# Mutating a minibinder against a Microviridae nonstructural protein

A phenylalanine on a strand of the target, a nonstructural protein from unclassified Microviridae, offered its ring to the first helix of a 65-residue minibinder. Around it lay other hydrophobic side chains, accessible backbone groups and polar loops. All structures and binding effects described here were predicted from modelled interfaces, not measured.

Target sequence: MHRKRVTMIQKMFSIYDQKSGTFHVPFFKPTHGEAERDFRSAVNDPKSTLNQYPDDFDLYYLGEYDSNVGKFAPLDSPNHCLKAVQCVNPKPLQN

Starting binder: MIEVRVGDGRAVLLDDGRVIVKYKNIVLVFASLPAVEISALMIKNSDGPQKEIYKVMEKLLKYVN

This is the structural model for those sequences.
């Protein structure tokens, strides 16, 4: 029998706020690359809190959700992905 | 206390600064408006339930801005 297979892995991420000592409400992205891209974009939005206080925030990976079987597989501990301060684009060089 | 609605979603800014976002059976509690703003930036291009949650968060952020 051929099992219907759709790869429906949802990766769960959160942003850690070092000042409050807490992880924000988690969110899902299909891949690490998309999570990291969106985090970099958010950090470089000049109106965002991430841009104003980049030393305070980090992106973490928490685990995976397999929607085919309704099962969340949490990591033993959150895995660090990026520091917001490392994502801030350099300003144009002035020569 | 401020409340906004979009479709099946609603968001309430409480007097103590917390934000409750509800969408169908999903209930999210954000510690502050900055936490909502950060989460919204991360999910704004999402599909499914996160897209609907984003819409109500965006409306709240625009209303209080």

That phenylalanine, target F27, met binder M42 and I43. Binder L28 and F30 rested against target V25, and binder Q50 reached target F28. Each variant was made from the incumbent, the best design up to that point, and compared with it. Below, residues belong to the binder unless marked as the target's.

## K24→G/Q50→E

Loop residue K24 had no lasting target contact, while Q50, in the second helix, lay against target F28 and hydrogen-bonded to its backbone. The variant was predicted to bind worse. E50 kept the hydrogen bond but lost the packing, and P34 gained contact with target T49. A charge beside the aromatic ring, or a loop loosened by glycine, may have been responsible.

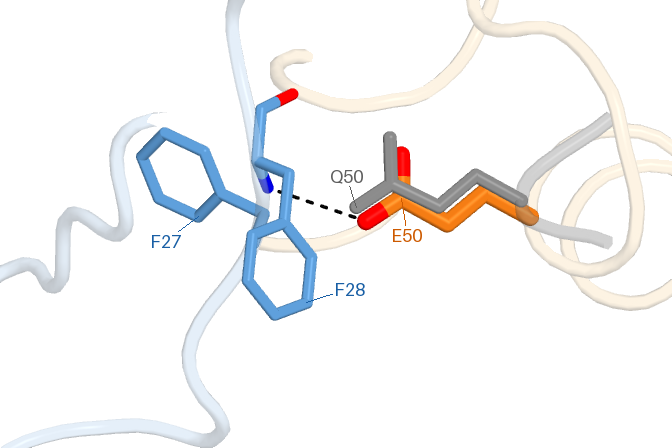
Q50→E near target F27 and F28, with the old side chain gray, the new one orange and target residues blue. Only one of the repeated predictions is pictured each time, with dashes for its possible hydrogen bonds; the text goes by what most predictions agree on, which may be fewer bonds.

## A31→K/E37→Y

A31 sat in a loop without a steady partner. E37, in the first helix, touched target S48 and hydrogen-bonded to target T49. Predicted binding was improved, and both mutations were carried forward. K31 formed a salt bridge with target D17 and a hydrogen bond to target S20. Y37 lay along target D45, K47 and S48, hydrogen-bonding to the aspartate. Tyrosine plausibly suited this acid-bearing loop better than glutamate, although the two mutations' contributions were not separated.

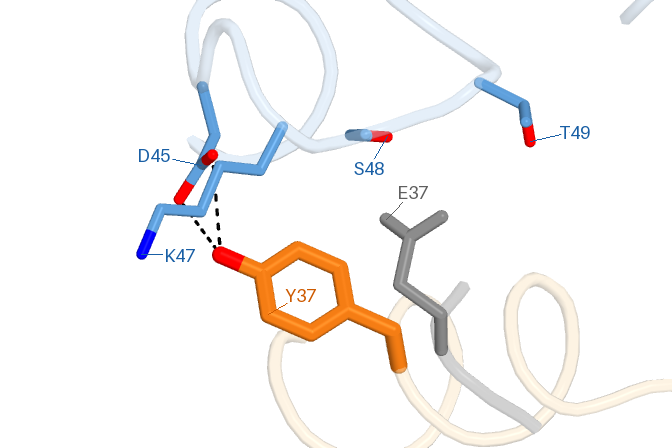
E37→Y beside target D45, K47, S48 and T49.

## M42→R/I43→V

M42 nestled among target F27, D38 and F39, with a backbone hydrogen bond to target K29, and I43 also touched target F27. This variant came out far behind in the prediction. It could not be placed reliably on the target, so its contacts were unknown. Putting a charge into a largely hydrophobic pocket while shortening its neighbor may have disrupted the interface.

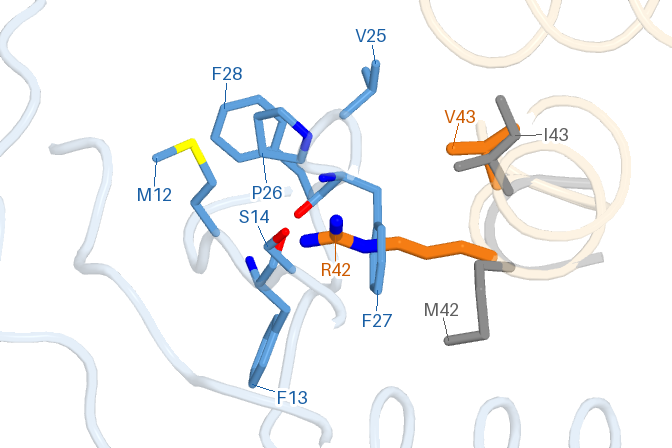
M42→R/I43→V laid onto the earlier design's pose, near target M12 to S14 and V25 to F28.

## K31→E/P34→F

K31 bonded to target D17 and S20, while P34, early in the first helix, only grazed target T49. The result was a poorer predicted binder. F34 made fuller contact with that threonine, but E31 lost both of lysine's partners. Repulsion from target D17 was one possible cause, and losing proline's restraint on the backbone was another.

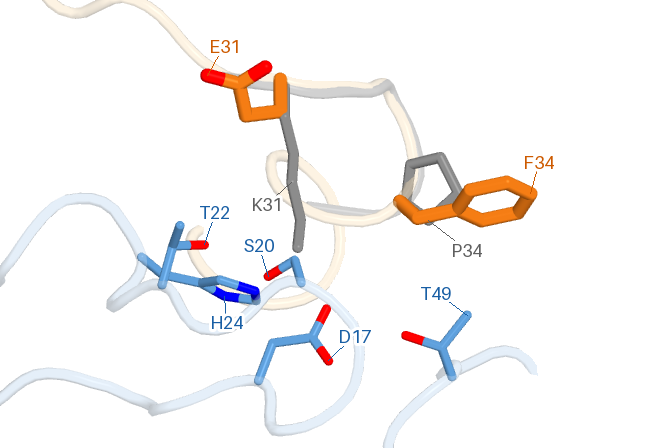
K31→E/P34→F with target D17, S20, T22, H24 and T49.

## V27→K/S39→H

Neither V27, on the fourth strand, nor S39, in the first helix, held a steady contact with the target. The variant was predicted to bind better and became the incumbent. K27 still had no partner, but H39 reached target V25 and F27 and hydrogen-bonded to the valine's backbone. A ring offering both packing and a polar nitrogen was the likelier explanation, though an indirect effect of K27 remained possible.

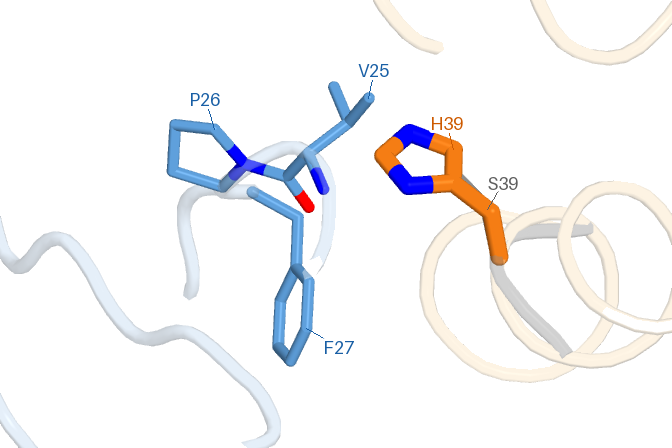
S39→H beside target V25, P26 and F27.

## H39→Y/Q50→R

H39 and Q50 hydrogen-bonded to the target backbone at V25 and F28, respectively. With both replaced, predicted binding was sharply reduced. Y39 touched target V25 without the bond, R50 merely brushed target Q10 and F28, and I43 lost target F27. Backbone hydrogen bonds need precise distances and angles, which the longer side chains probably could not supply.

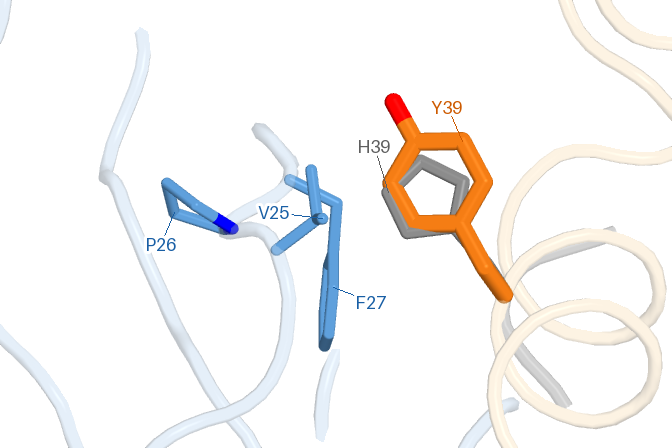
H39→Y beside target V25, P26 and F27.

## I38→W/H39→V

In the first helix, I38 touched target L50, and H39 spanned target V25 and F27. The pair of mutations gave a much poorer predicted binder, with no dependable placement from which to read contacts. Tryptophan may have been too bulky, and valine's side chain could not have replaced histidine's hydrogen bond.

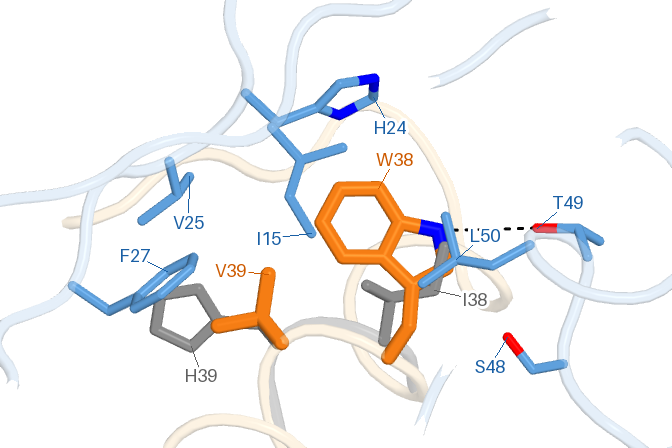
I38→W/H39→V with target residues including V25, F27 and L50.

## H39→L/Q50→S

H39 and Q50 each combined packing with a bond to the target backbone, at target V25 and F28. The variant was predicted to bind far worse. L39 preserved contact with target V25 and F27 but made no hydrogen bond, and the short S50 lost steady contact altogether. This suggested that hydrophobic contact at position 39 was not enough once both bonds were gone.

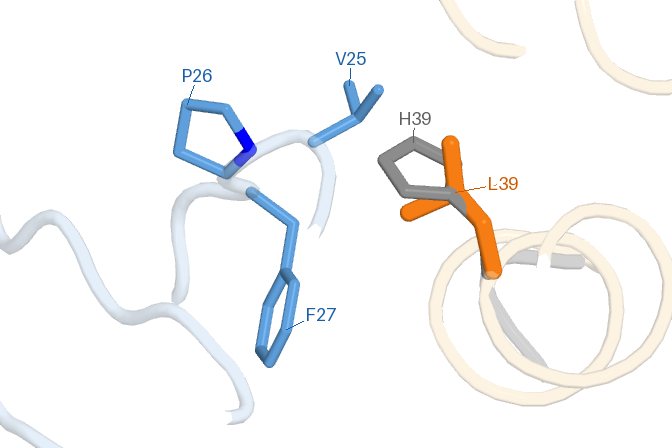
H39→L next to target V25, P26 and F27.

## F30→Y/Y37→F/D47→A

F30, on the fourth strand, touched target V25, Y37 hydrogen-bonded to target D45, and loop residue D47 had no regular partner. The variant came out behind in the prediction. F37 kept the ring's contacts but lacked the hydroxyl for the bond. Y30 still met target V25, and H39 gained a bond to the backbone of target P26. The missing hydroxyl was a plausible cost, but either companion mutation could have contributed.

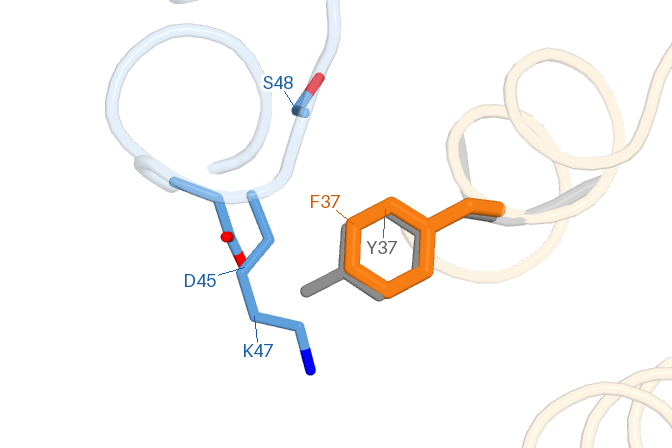
Y37→F beside target D45, K47 and S48.

## F30→Y/M42→V

F30 lay against target V25, and M42 reached target F27, D38 and F39. Predicted binding was greatly reduced. Y30 kept its contact and V42 its backbone bond, but the valine side chain reached only target F27, which H39 no longer touched. New hydrogen bonds from H39 and S46 did not compensate. Short, branched valine probably left the pocket underfilled.

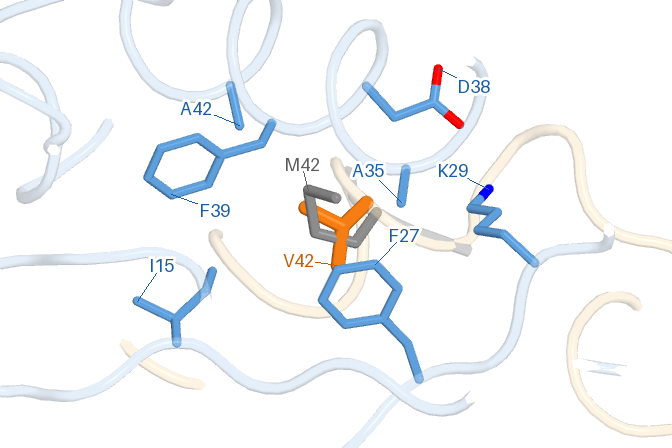
M42→V among target residues including F27, K29, D38 and F39.

## V29→I/I38→V

V29, on the fourth strand, skimmed target V25, while I38 contacted target L50. Predicted binding was essentially unchanged, and the incumbent stayed. Both replacements reproduced the old contacts, as might be expected from adding or removing one methyl group. K31 lost its salt bridge to target D17, a hint that this link was dispensable.

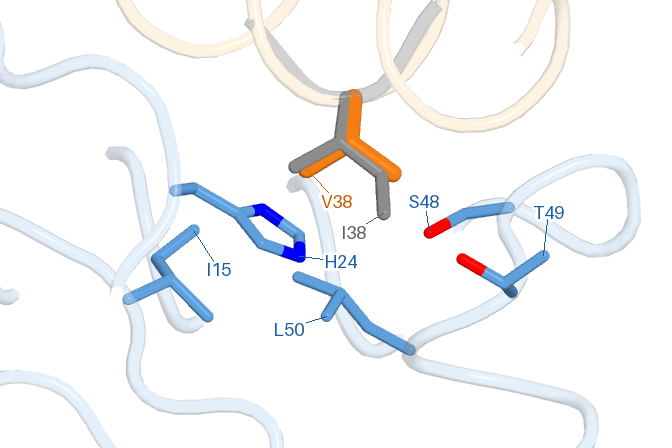
I38→V near target I15, H24, S48, T49 and L50.

## G7→D/L28→Y/M57→L

L28, on the fourth strand, touched target V25, whereas G7 in a loop and M57 in the second helix made no steady target contact. This variant came out ahead in the prediction, and all three mutations were kept. Y28 met the same valine, and D7 and L57 found no partners. The contacts did not explain the gain.

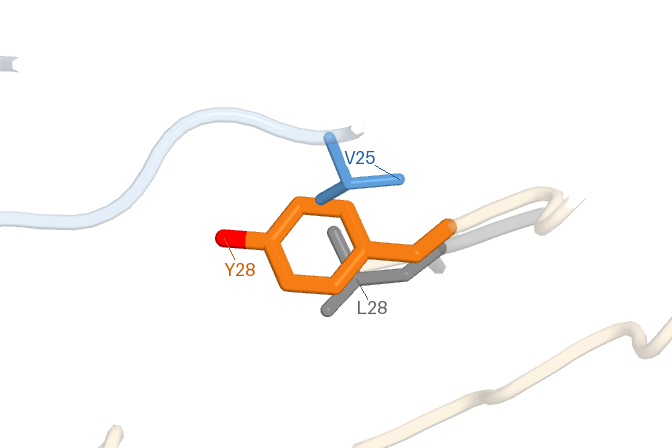
L28→Y beside target V25.

## M42→W/D47→W

M42 occupied the pocket at target F27, D38 and F39, while D47 had no lasting contact. The double tryptophan variant was a far poorer predicted binder. W47 found no partner, but W42 additionally reached target I15, A42 and L50. Meanwhile, H39 and Q50 both lost their bonds to the target backbone. The large ring may have won its extra contacts by shifting the binder off the target strand.

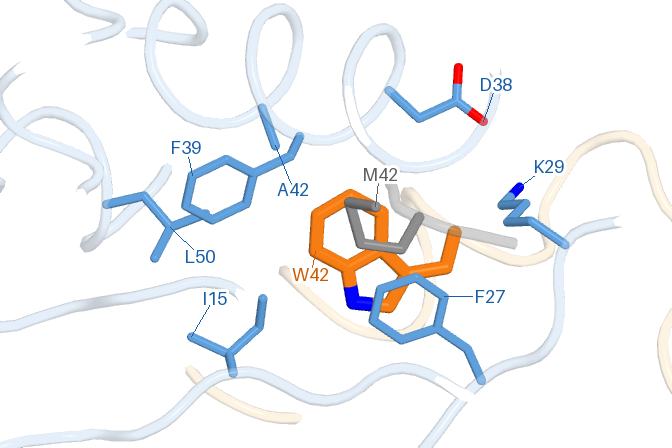
M42→W among target I15, F27, K29, D38, F39, A42 and L50.

## F30→L/K31→L/L41→N

F30 touched target V25, K31 bonded to target D17 and S20, and L41, in the first helix, leaned on target A42 and D45. The variant was predicted to bind much worse. L30 kept its contact and N41 hydrogen-bonded to target D45, but L31 lost both partners. H39 also lost its backbone bond and its contact with target F27. The combined changes may have unsettled the helix, with no single mutation clearly to blame.

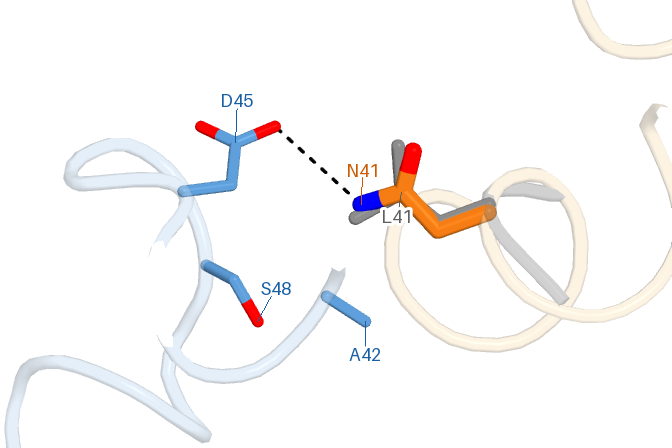
L41→N near target A42, D45 and S48.

## Y37→K/M42→F

Y37 lay along target D45, K47 and S48, and M42 sat against target F27, D38 and F39. In the prediction, this variant fell far behind. K37 made no steady contact, and L41 lost target D45, although F42 and I38 both reached more of the target. As with tryptophan, a rigid ring at position 42 may have fitted poorly despite touching more, but losing Y37 could also have accounted for the drop.

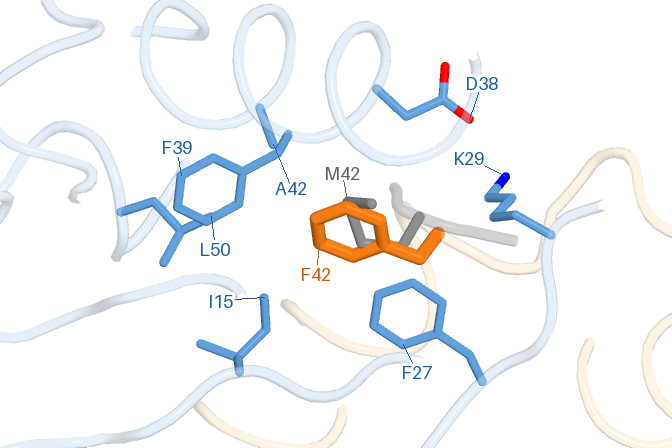
M42→F among target I15, F27, K29, D38, F39, A42 and L50.

## Y28→F/A35→V

Y28 rested on target V25, and A35, in the first helix, had only glancing contact with target H24. The variant came out about level in the prediction and was not adopted. Binder F28 kept the valine contact, V35 and I38 met target H24, and K31 lost its salt bridge while gaining a hydrogen bond to target T22. The hydroxyl at position 28 seemed to matter little, unless opposing effects cancelled.

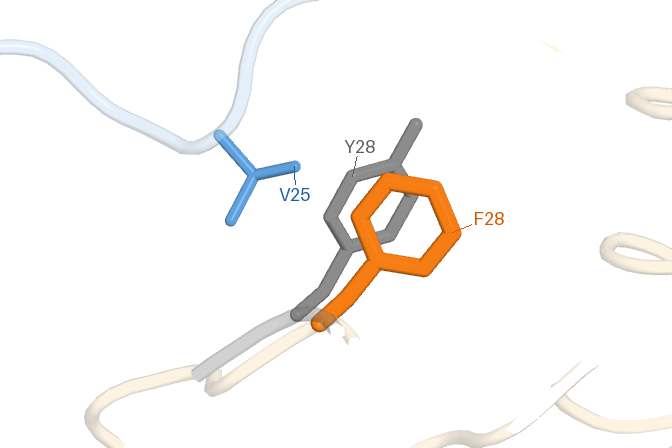
Y28→F beside target V25.

## K31→N/S46→A

K31 bonded to target D17 and S20, while loop residue S46 just reached target K29. Predicted binding was about the same, so the incumbent remained. N31 only brushed target T22, and A46 had no steady contact. Lysine's bonds apparently contributed little, perhaps because water competes well for polar groups at the edge of an interface.

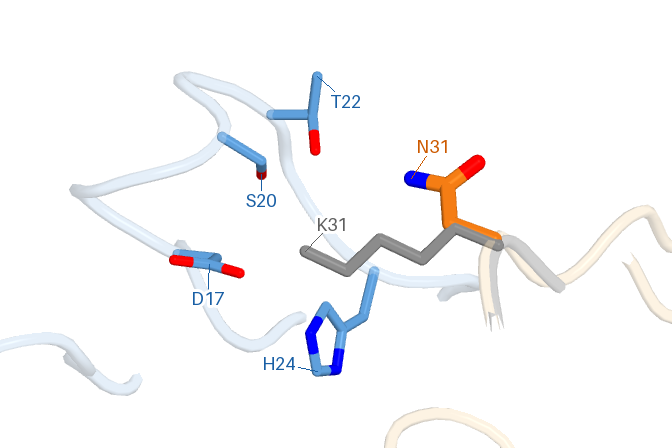
K31→N near target D17, S20, T22 and H24.

## F30→Y/I38→M

F30 contacted target V25, and I38 contacted target L50. The variant was a poorer predicted binder. Y30 kept its partner, M38 added target I15, H24 and F57, and H39 and Q50 also gained contacts, none of which explained the decline. Every variant containing F30→Y fell behind, but that mutation was never tried alone.

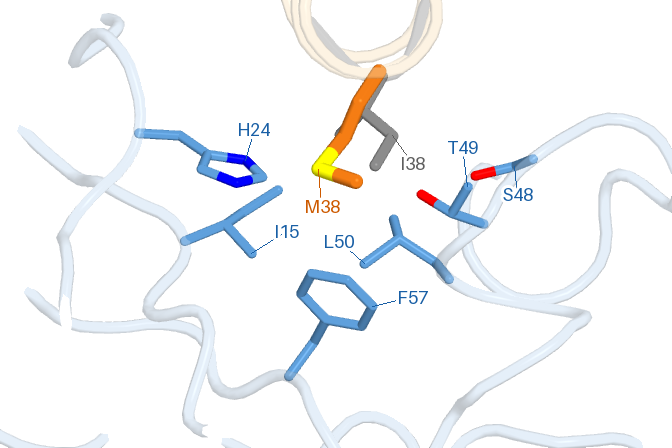
I38→M among target I15, H24, S48, T49, L50 and F57.

## The resulting design and what the target favored

The best design carried G7→D/V27→K/L28→Y/A31→K/E37→Y/S39→H/M57→L. It was predicted to bind far better than the starting binder, and its interface was modelled with confidence.

Final binder: MIEVRVDDGRAVLLDDGRVIVKYKNIKYVFKSLPAVYIHALMIKNSDGPQKEIYKVLEKLLKYVN

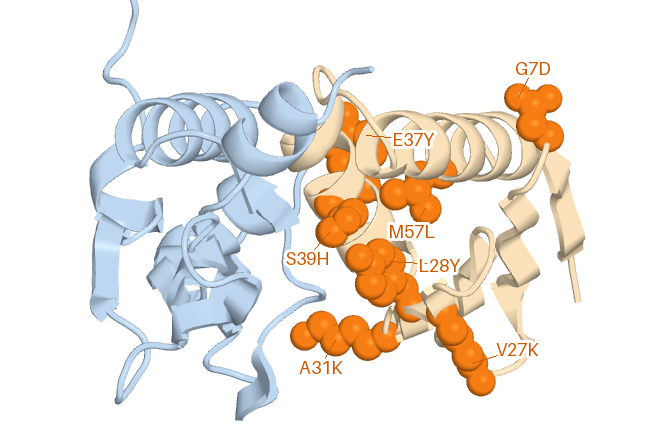
The whole final complex, with the target pale blue, the binder pale orange and side chains that differ from the start as orange spheres.

The predictions favored a helix with a flexible, medium-sized hydrophobic side chain at position 42. Methionine there met target F27, D38 and F39, flanked by aliphatic residues at 38, 41 and 43. They also favored side chains that could both pack and hydrogen-bond: H39 and Q50 along the target backbone at V25 and F28, and Y37 at target D45. Aromatic rings at 28 and 30 covered target V25. There appeared to be room for valine at 38, phenylalanine at 28 and asparagine at 31.

The predictions disfavored variants with a charged, short or aromatic residue at 42, a larger residue at 38, glutamate at 31, tyrosine at 30, or replacements for Y37, H39 or Q50. Because mutations always came in groups, these preferences remained inferences. Overall, predicted binding was best served by filling the hydrophobic pocket while preserving the neighboring bonds to the target backbone, and extra contact alone was no guarantee of improvement.